# Nanobody variants against the protein with UniProt accession Q9FT69

Target sequence: LSTWVAHKDCLVLAATGSGKSLCFQIPALLTGKVVVVISPLISLMHDQCLKLSRHKVSACFLGSGQLDNCIEEKAMQGMYQIIYVCPETVVRLIKPLQKLAKTHGIALFAIDEAHCVSKWGHDFRPHYRKLSVLRENFCASNLEFLEYDVPIMALTATATVNVQEDILESLHLSKET

Starting nanobody, numbered sequentially along the chain: QLQLVETGGGLVKPGGSLRLSCVVSGFTFSSYVMAWVRQAPGKELEWVSNINPSGGRIRYKDSVKGRFTISTDNAKNTLYLQMSSLKPEDTAVYYCARYSKDWTRTIFDYWGQGTQVTVSS

The two are predicted to dock like this:
């Protein structure tokens, strides 16, 4: 969390079931700004939203499993503290998300299951390699209303040194932790 | 008065089939996205499938894809889950649930009482 307060990128290595999702959920609660979470599976996103709604945290997911078109529109209007999104969908939503960052603020982008970016791992997903667009489109040099780059938090339970290096390189993250 | 009533649960051997039904009343069934959600003993709630009002958009959890089929009969205000090739890990209480239009406070605003499905040899 201290890395996020300093407006820096980070890579979080934490075992499954260790509470790794709290790393991105707490910033949303503390700042009142939106946190956008990229996740690979509809069921994972849906179950997280269900859990958060039981704790009165406003959350939604966007992507192929979202069957109500009005939810996306409401999300881009700032109605939800945490927005889960599929990798391919976040690429489509870059412009609306830039507007959301201007009007309500985006505290960070969390890339869950970040090992999916690496062909060195066992769970490679090609759409994850496109997520470098987040750095490009949410940096202070490209958006005048931003005082700092929006931090990117990559999270994974498993990562060898090769996978960690591939994550940092492919997502254009700083090597600071 | 709004009600969601599930039926069709029971004990079945692995590889068997069951069809769950959820009869709804008290709202315009064709206006809402509906879901099946399950809870195994001692586990968290787990989304299984959803279907939009027209039946044209359907999604499944990967572990049930190809084995479960969600459908609706709008004339009878009934949501179905046809389950086949059942496995012991499918053992759970199965709920039908209605999505809220506004997810800001909850994603499901109404739930049935649940029906028990047990898959055991």
């Amino acid at each position: 969390l201290s890395t996020w307060v300093a407006h820096k990128d980070c890579l979080v290595l934490a075992a499954t079931g260790s509470g790794k999702s709290l790393c991105f959920q707490i910033p949303a609660l503390l700042t009142g700004k939106v946190v956008v979470v990229i996740s690979p599976l509809i069921s994972l996103m849906h179950d997280q939203c269900l859990k958060l709604s039981r704790h009165k945290v406003s959350a939604c997911f966007l992507g192929s499993g979202q069957l109500d078109n009005c939810i996306e529109e409401k999300a881009m209007q700032g109605m939800y503290q945490i927005i889960y999104v599929c990798p391919e969908t976040v690429v489509r939503l870059i412009k609306p998300l830039q507007k959301l960052a201007k009007t309500h603020g985006i505290a960070l982008f969390a890339i869950d299951e970040a090992h999916c970016v690496s062909k060195w791992g066992h769970d490679f997903r090609p759409h994850y390699r496109k997520l470098s667009v987040l750095r490009e489109n949410f940096c202070a040099s490209n958006l005048e209303f931003l005082e700092y780059d929006v931090p990117i938090m990559a999270l994974t339970a498993t990562a060898t040194v090769n996978v960690q290096e591939d994550i940092l390189e492919s997502l254009h993250l700083s090597k600071e932790t | 008065q709004l009600q969601l009533v599930e039926t069709g649960g029971g004990l079945v051997k692995p590889g068997g089939s069951l069809r769950l039904s959820c009869v709804v009343s008290g709202f315009t069934f064709s206006s809402y996205v509906m879901a099946w959600v399950r809870q195994a003993p001692g586990k968290e709630l787990e989304w299984v499938s959803n279907i939009n009002p027209s039946g044209g958009r359907i999604r499944y959890k990967d572990s049930v894809k190809g084995r479960f089929t969600i459908s609706t009969d709008n004339a009878k205000n009934t949501l179905y889950l046809q389950m086949s090739s059942l496995k012991p890990e499918d053992t759970a209480v199965y709920y039908c649930a209605r999505y809220s239009k506004d997810w800001t406070r909850t994603i499901f605003d109404y739930w049935g009482q649940g029906t028990q499905v047990t898959v055991s040899s």

All structures and binding effects described here were predicted by computation, and none was measured in a laboratory.

## CDR3 against the target's Leu50 helix and Met79 loop

In the first round, the sequence containing Thr104→Tyr was predicted to bind about as tightly as the starting design. In the binder's CDR3, threonine had rested against target loop residues Met79 and Tyr80, whereas tyrosine touched Met79 and Ser58. Binder Thr106 gained a hydrogen bond to target Ser53, but CDR2 lost its bonds to the target backbone at Gly65 and Gln66. Gains and losses may have cancelled, and the start remained the current lead.

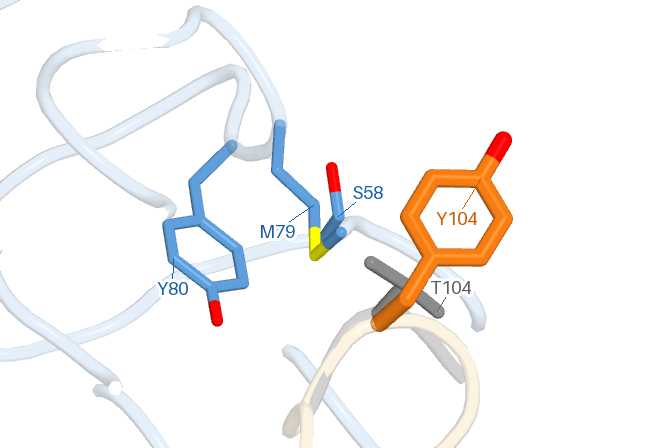
Thr104→Tyr, with the old side chain in gray, the new one in orange, and target residues Ser58, Met79 and Tyr80 in blue. The close-ups each come from a single predicted structure, whose polar contacts are dashed; a bond that most other predictions lack is treated as absent in the text.

The computed effect of Phe108→Leu on binding was roughly neutral, and the change was not kept. The binder's phenylalanine had covered His46 and Leu50 on a target helix, while the smaller leucine reached only Leu50. New contacts elsewhere, including a salt bridge from binder Glu44 to target Lys51, may have compensated.

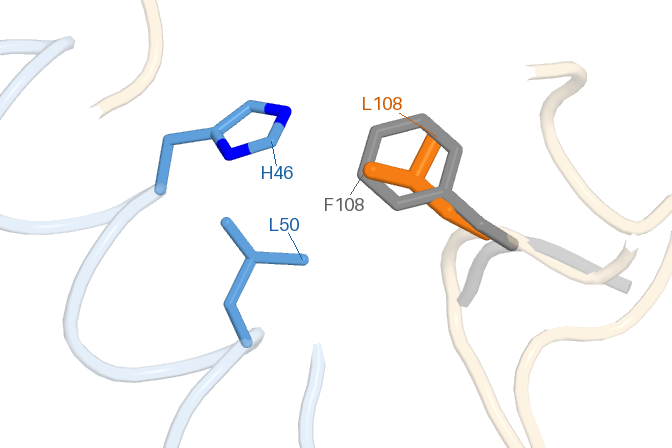
Phe108→Leu beside target His46 and Leu50.

Computationally, the binder carrying Ile107→Trp bound very unfavorably compared with the current lead, and it was set aside. Isoleucine had sat against target Cys49 and Leu50. With tryptophan, the binder could not be placed reliably, which suggested that a broad, rigid ring did not fit against this helix.

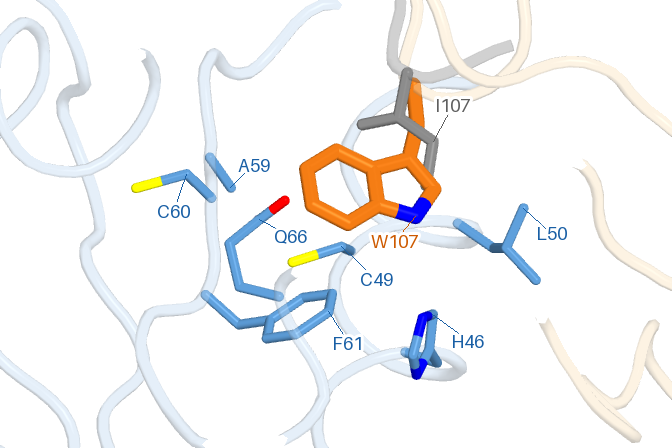
Ile107→Trp with target residues including His46, Cys49, Leu50 and Phe61.

Ile107→Met probably improved binding, according to the prediction, and this variant became the current lead. Methionine kept the contacts with target Cys49 and Leu50 and extended to His46 and the strand residue Phe61, while its backbone formed a hydrogen bond with target Ser53. A flexible, unbranched hydrophobic chain could apparently reach between helix and strand in a way that neither isoleucine nor tryptophan could.

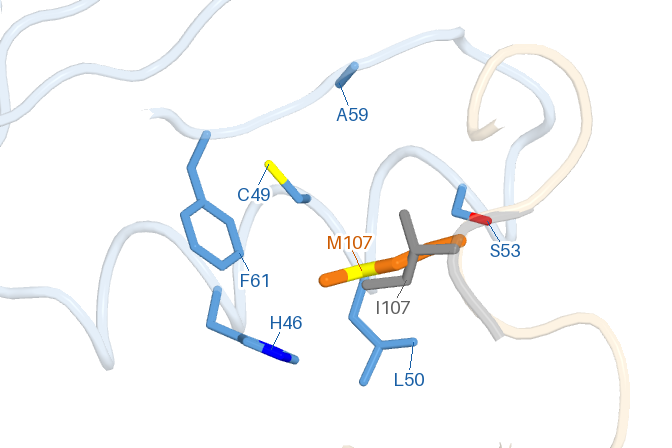
Ile107→Met with target His46, Cys49, Leu50, Ser53, Ala59 and Phe61.

The sequence containing Thr104→Val bound with essentially unchanged tightness in the model and was not carried forward. Valine, which has a methyl in place of threonine's hydroxyl, lay against the same target residues, Met79 and Tyr80. The hydroxyl therefore seemed to contribute little.

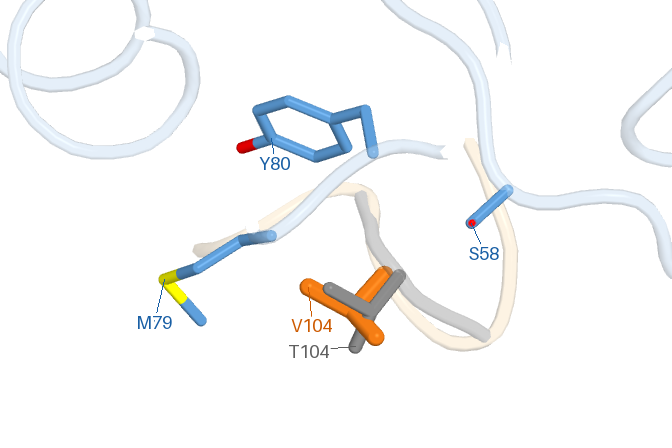
Thr104→Val near target Ser58, Met79 and Tyr80.

## The target's Gly65 and Met79 loops and His46

The predicted effect of Arg59→Tyr on binding was favorable, so the change joined Met107 in the current lead. This CDR2 arginine had touched target Gly65 and hydrogen-bonded to the backbone of Ser64. Tyrosine gave up that bond but lay against target Ile42, Ser64, Gly65 and Leu67. Its ring plausibly gained more by covering the loop and nearby hydrophobic side chains than the polar contact had supplied.

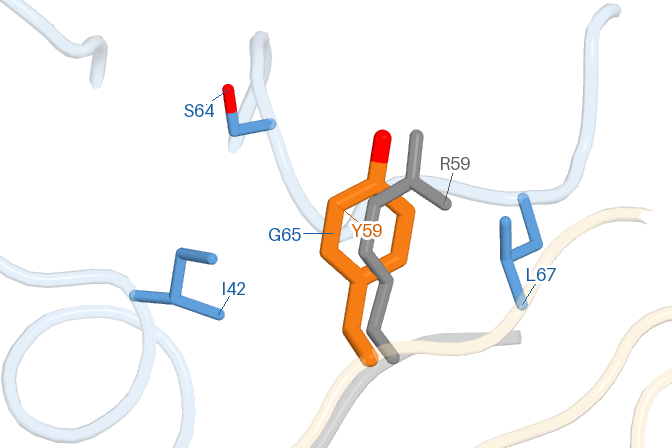
Arg59→Tyr with target Ile42, Ser64, Gly65 and Leu67.

Computationally, the binder carrying Thr104→Tyr on this new background bound comparably to the current lead. Tyrosine again traded target Tyr80 for Ser58 while keeping Met79, and this time binder Tyr99 and Phe108 lost their packing against target His46. The larger side chain seemed to shift contact without adding much, and threonine stayed.

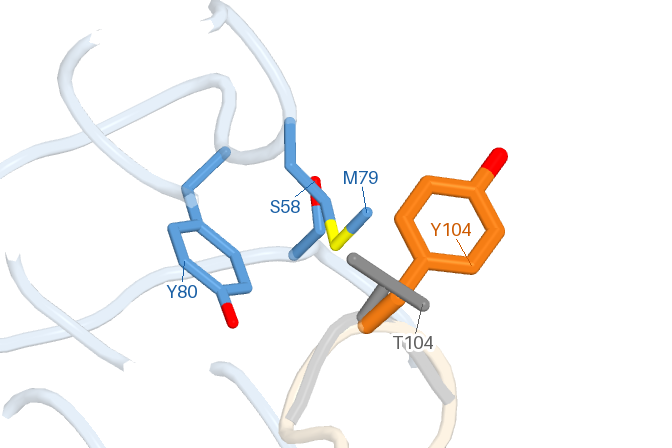
Thr104→Tyr beside target Ser58, Met79 and Tyr80.

Asn50→Ile probably impaired binding severely, judging by the computation, and was dropped. The CDR2 asparagine had hydrogen-bonded to the backbone of target Gly65 and touched Leu67, but the isoleucine variant gave no dependable binding arrangement. Isoleucine's side chain cannot form that bond, and its branched shape may also have crowded the loop.

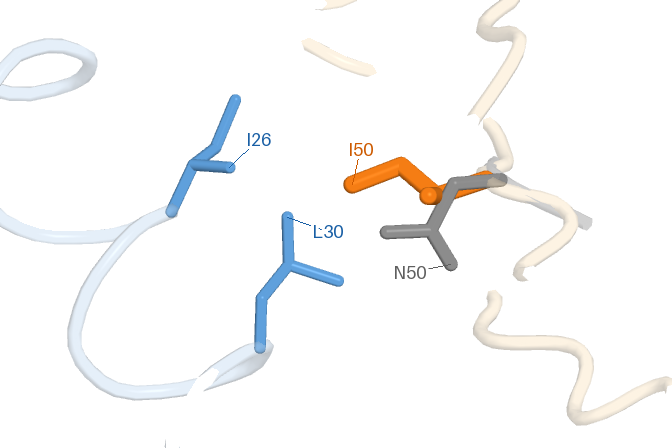
Asn50→Ile, with the old binder superimposed on the new pose and target Ile26 and Leu30 drawn.

The sequence containing Tyr99→Val was predicted to bind far more loosely, leaving the current lead in place. The CDR3 tyrosine had both leaned on target His46 and hydrogen-bonded to it. Valine is short and nonpolar, so it presumably could fill neither role, although the resulting complex was too uncertain to show its contacts.

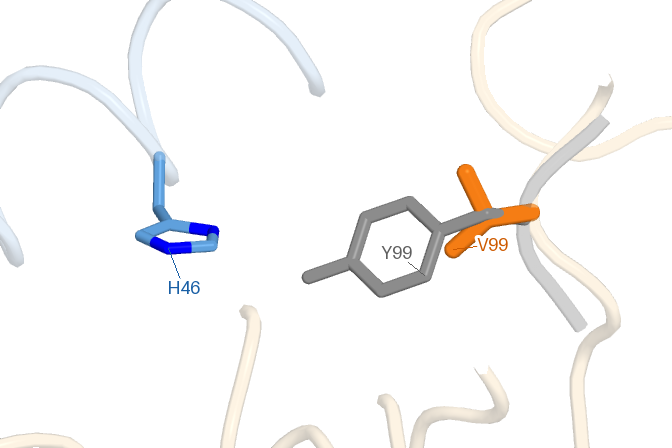
Tyr99→Val with target His46.

## CDR1 at the target's Leu67

The modelled effect of Val33→Tyr on binding was about neutral, and it was not retained. Tyrosine kept valine's contact with target Leu67 and added Asp68, while binder Arg57 gained hydrogen bonds to target Asn69 and the Leu67 backbone. Losses elsewhere may have offset these, among them the backbone hydrogen bond from binder Lys101 to target Lys74.

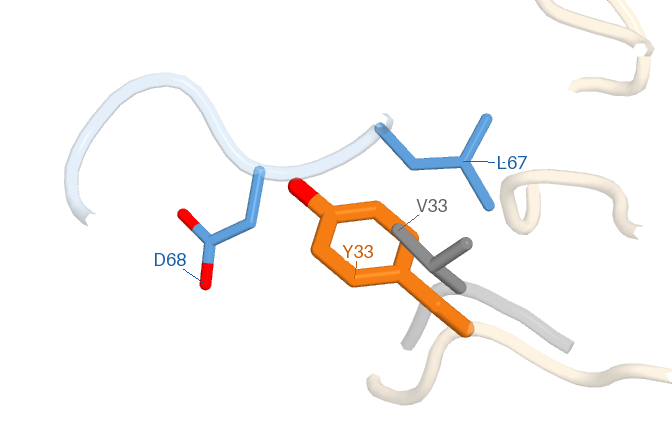
Val33→Tyr beside target Leu67 and Asp68.

Computationally, the binder carrying Val33→Asn bound favorably compared with the current lead and replaced it. Asparagine touched target Leu67, as valine had. Binder Arg57 gained a hydrogen bond to target Asn69, while binder Asn52 and Tyr59 lost contact with target Leu67 and Ile42, respectively. The contacts did not clearly explain the improvement, since the Asn69 bond had also appeared with tyrosine at position 33.

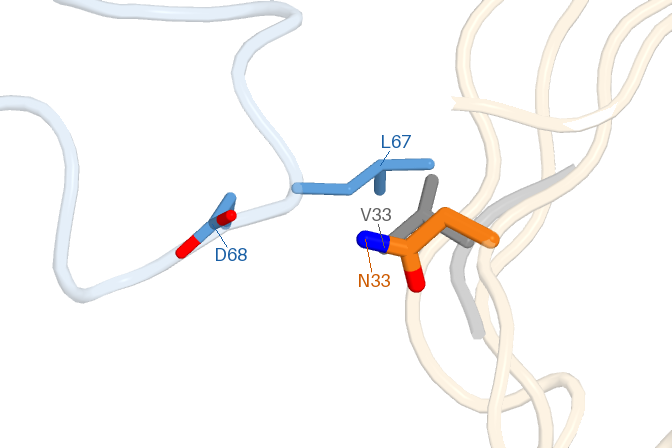
Val33→Asn beside target Leu67 and Asp68.

## The target's His46 helix and surrounding loops

Phe108→Asp probably weakened binding greatly, going by the prediction, and was discarded. Phenylalanine had lain across target His46 and Leu50, whereas the aspartate variant found no convincing position on the target. Because leucine had been tolerated earlier, the likely problem was a short, charged group at a largely hydrophobic patch, more than the loss of the ring.

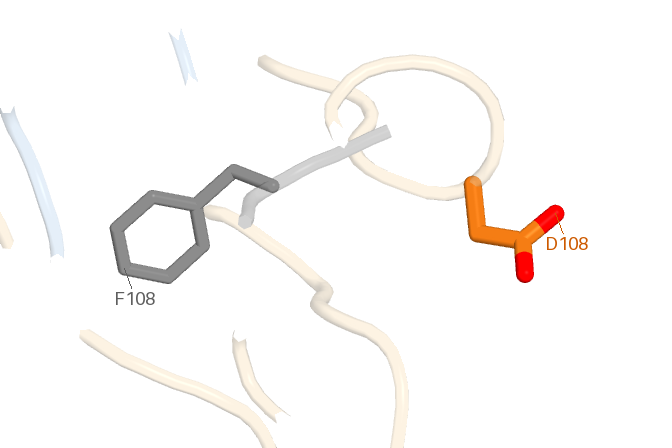
Phe108→Asp, with the old binder overlaid on the new pose.

The sequence containing Thr104→Met was computed to bind with much the same tightness, so threonine was again kept. Methionine met the same target residues, Met79 and Tyr80, and contacts elsewhere were unaltered. Together with the tyrosine and valine rounds, this suggested that side-chain size mattered little here.

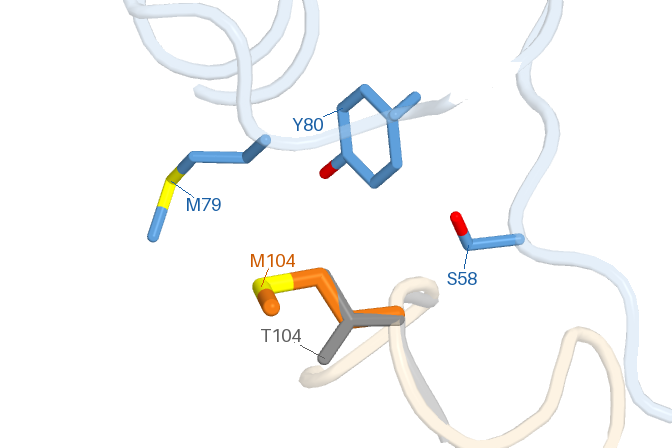
Thr104→Met near target Ser58, Met79 and Tyr80.

The predicted effect of Arg57→Tyr on binding was close to neutral, and the current lead stood. The CDR2 arginine had hydrogen-bonded to target Asn69 and the backbone of Gln66 and Leu67, while tyrosine only grazed Leu67. Those bonds may have been worth little, or were perhaps balanced by gains that included a hydrogen bond from binder Asn33 to the target Leu67 backbone and a salt bridge from binder Glu44 to target Lys51.

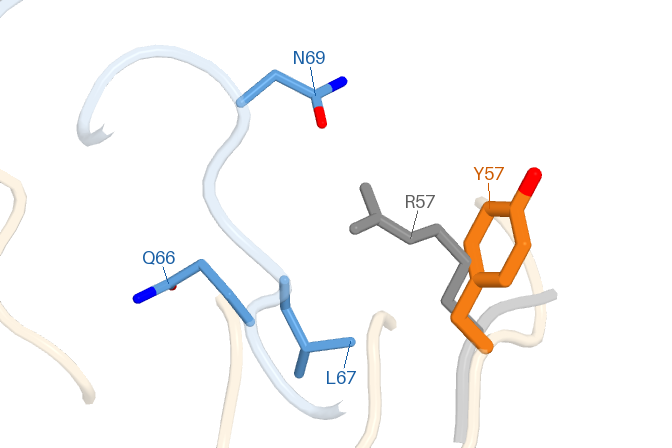
Arg57→Tyr with target Gln66, Leu67 and Asn69.

## The whole interface

The highest-ranked variant carried Val33→Asn/Arg59→Tyr/Ile107→Met. It was predicted to bind far better than the start, with a confidently modelled interface.

Its sequence: QLQLVETGGGLVKPGGSLRLSCVVSGFTFSSYNMAWVRQAPGKELEWVSNINPSGGRIYYKDSVKGRFTISTDNAKNTLYLQMSSLKPEDTAVYYCARYSKDWTRTMFDYWGQGTQVTVSS

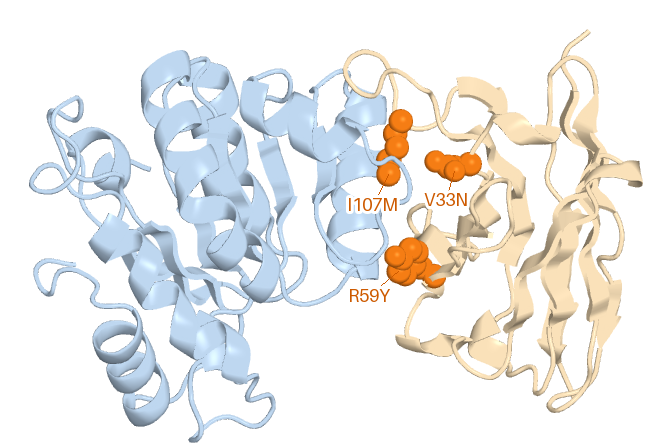
The final complex, with the target in pale blue, the binder in pale orange and the side chains that differ from the start as orange spheres.

Overall, the predictions favored hydrophobic cover for the target helix around His46 and Leu50. On the binder, that meant a flexible methionine at 107, a nonpolar residue such as phenylalanine or leucine at 108, and a tyrosine at 99 able to hydrogen-bond to target His46. Binder Leu45, Trp47 and Trp111 also lined this helical surface, and Trp103 lay against the target's Cys60 and Phe61 strand, though none of these binder residues was varied.

Along the target loop from Ser64 to Asn69, the predictions favored a binder with tyrosine at 59 for broad packing and small, polar asparagines at 33 and 50. Binder positions 57 and 104 tolerated the replacements tried without benefiting from them. The changes to avoid, by these computations, were rigid bulk at 107, a negative charge at 108, and branched nonpolar side chains in place of the hydrogen-bonding Asn50 and Tyr99.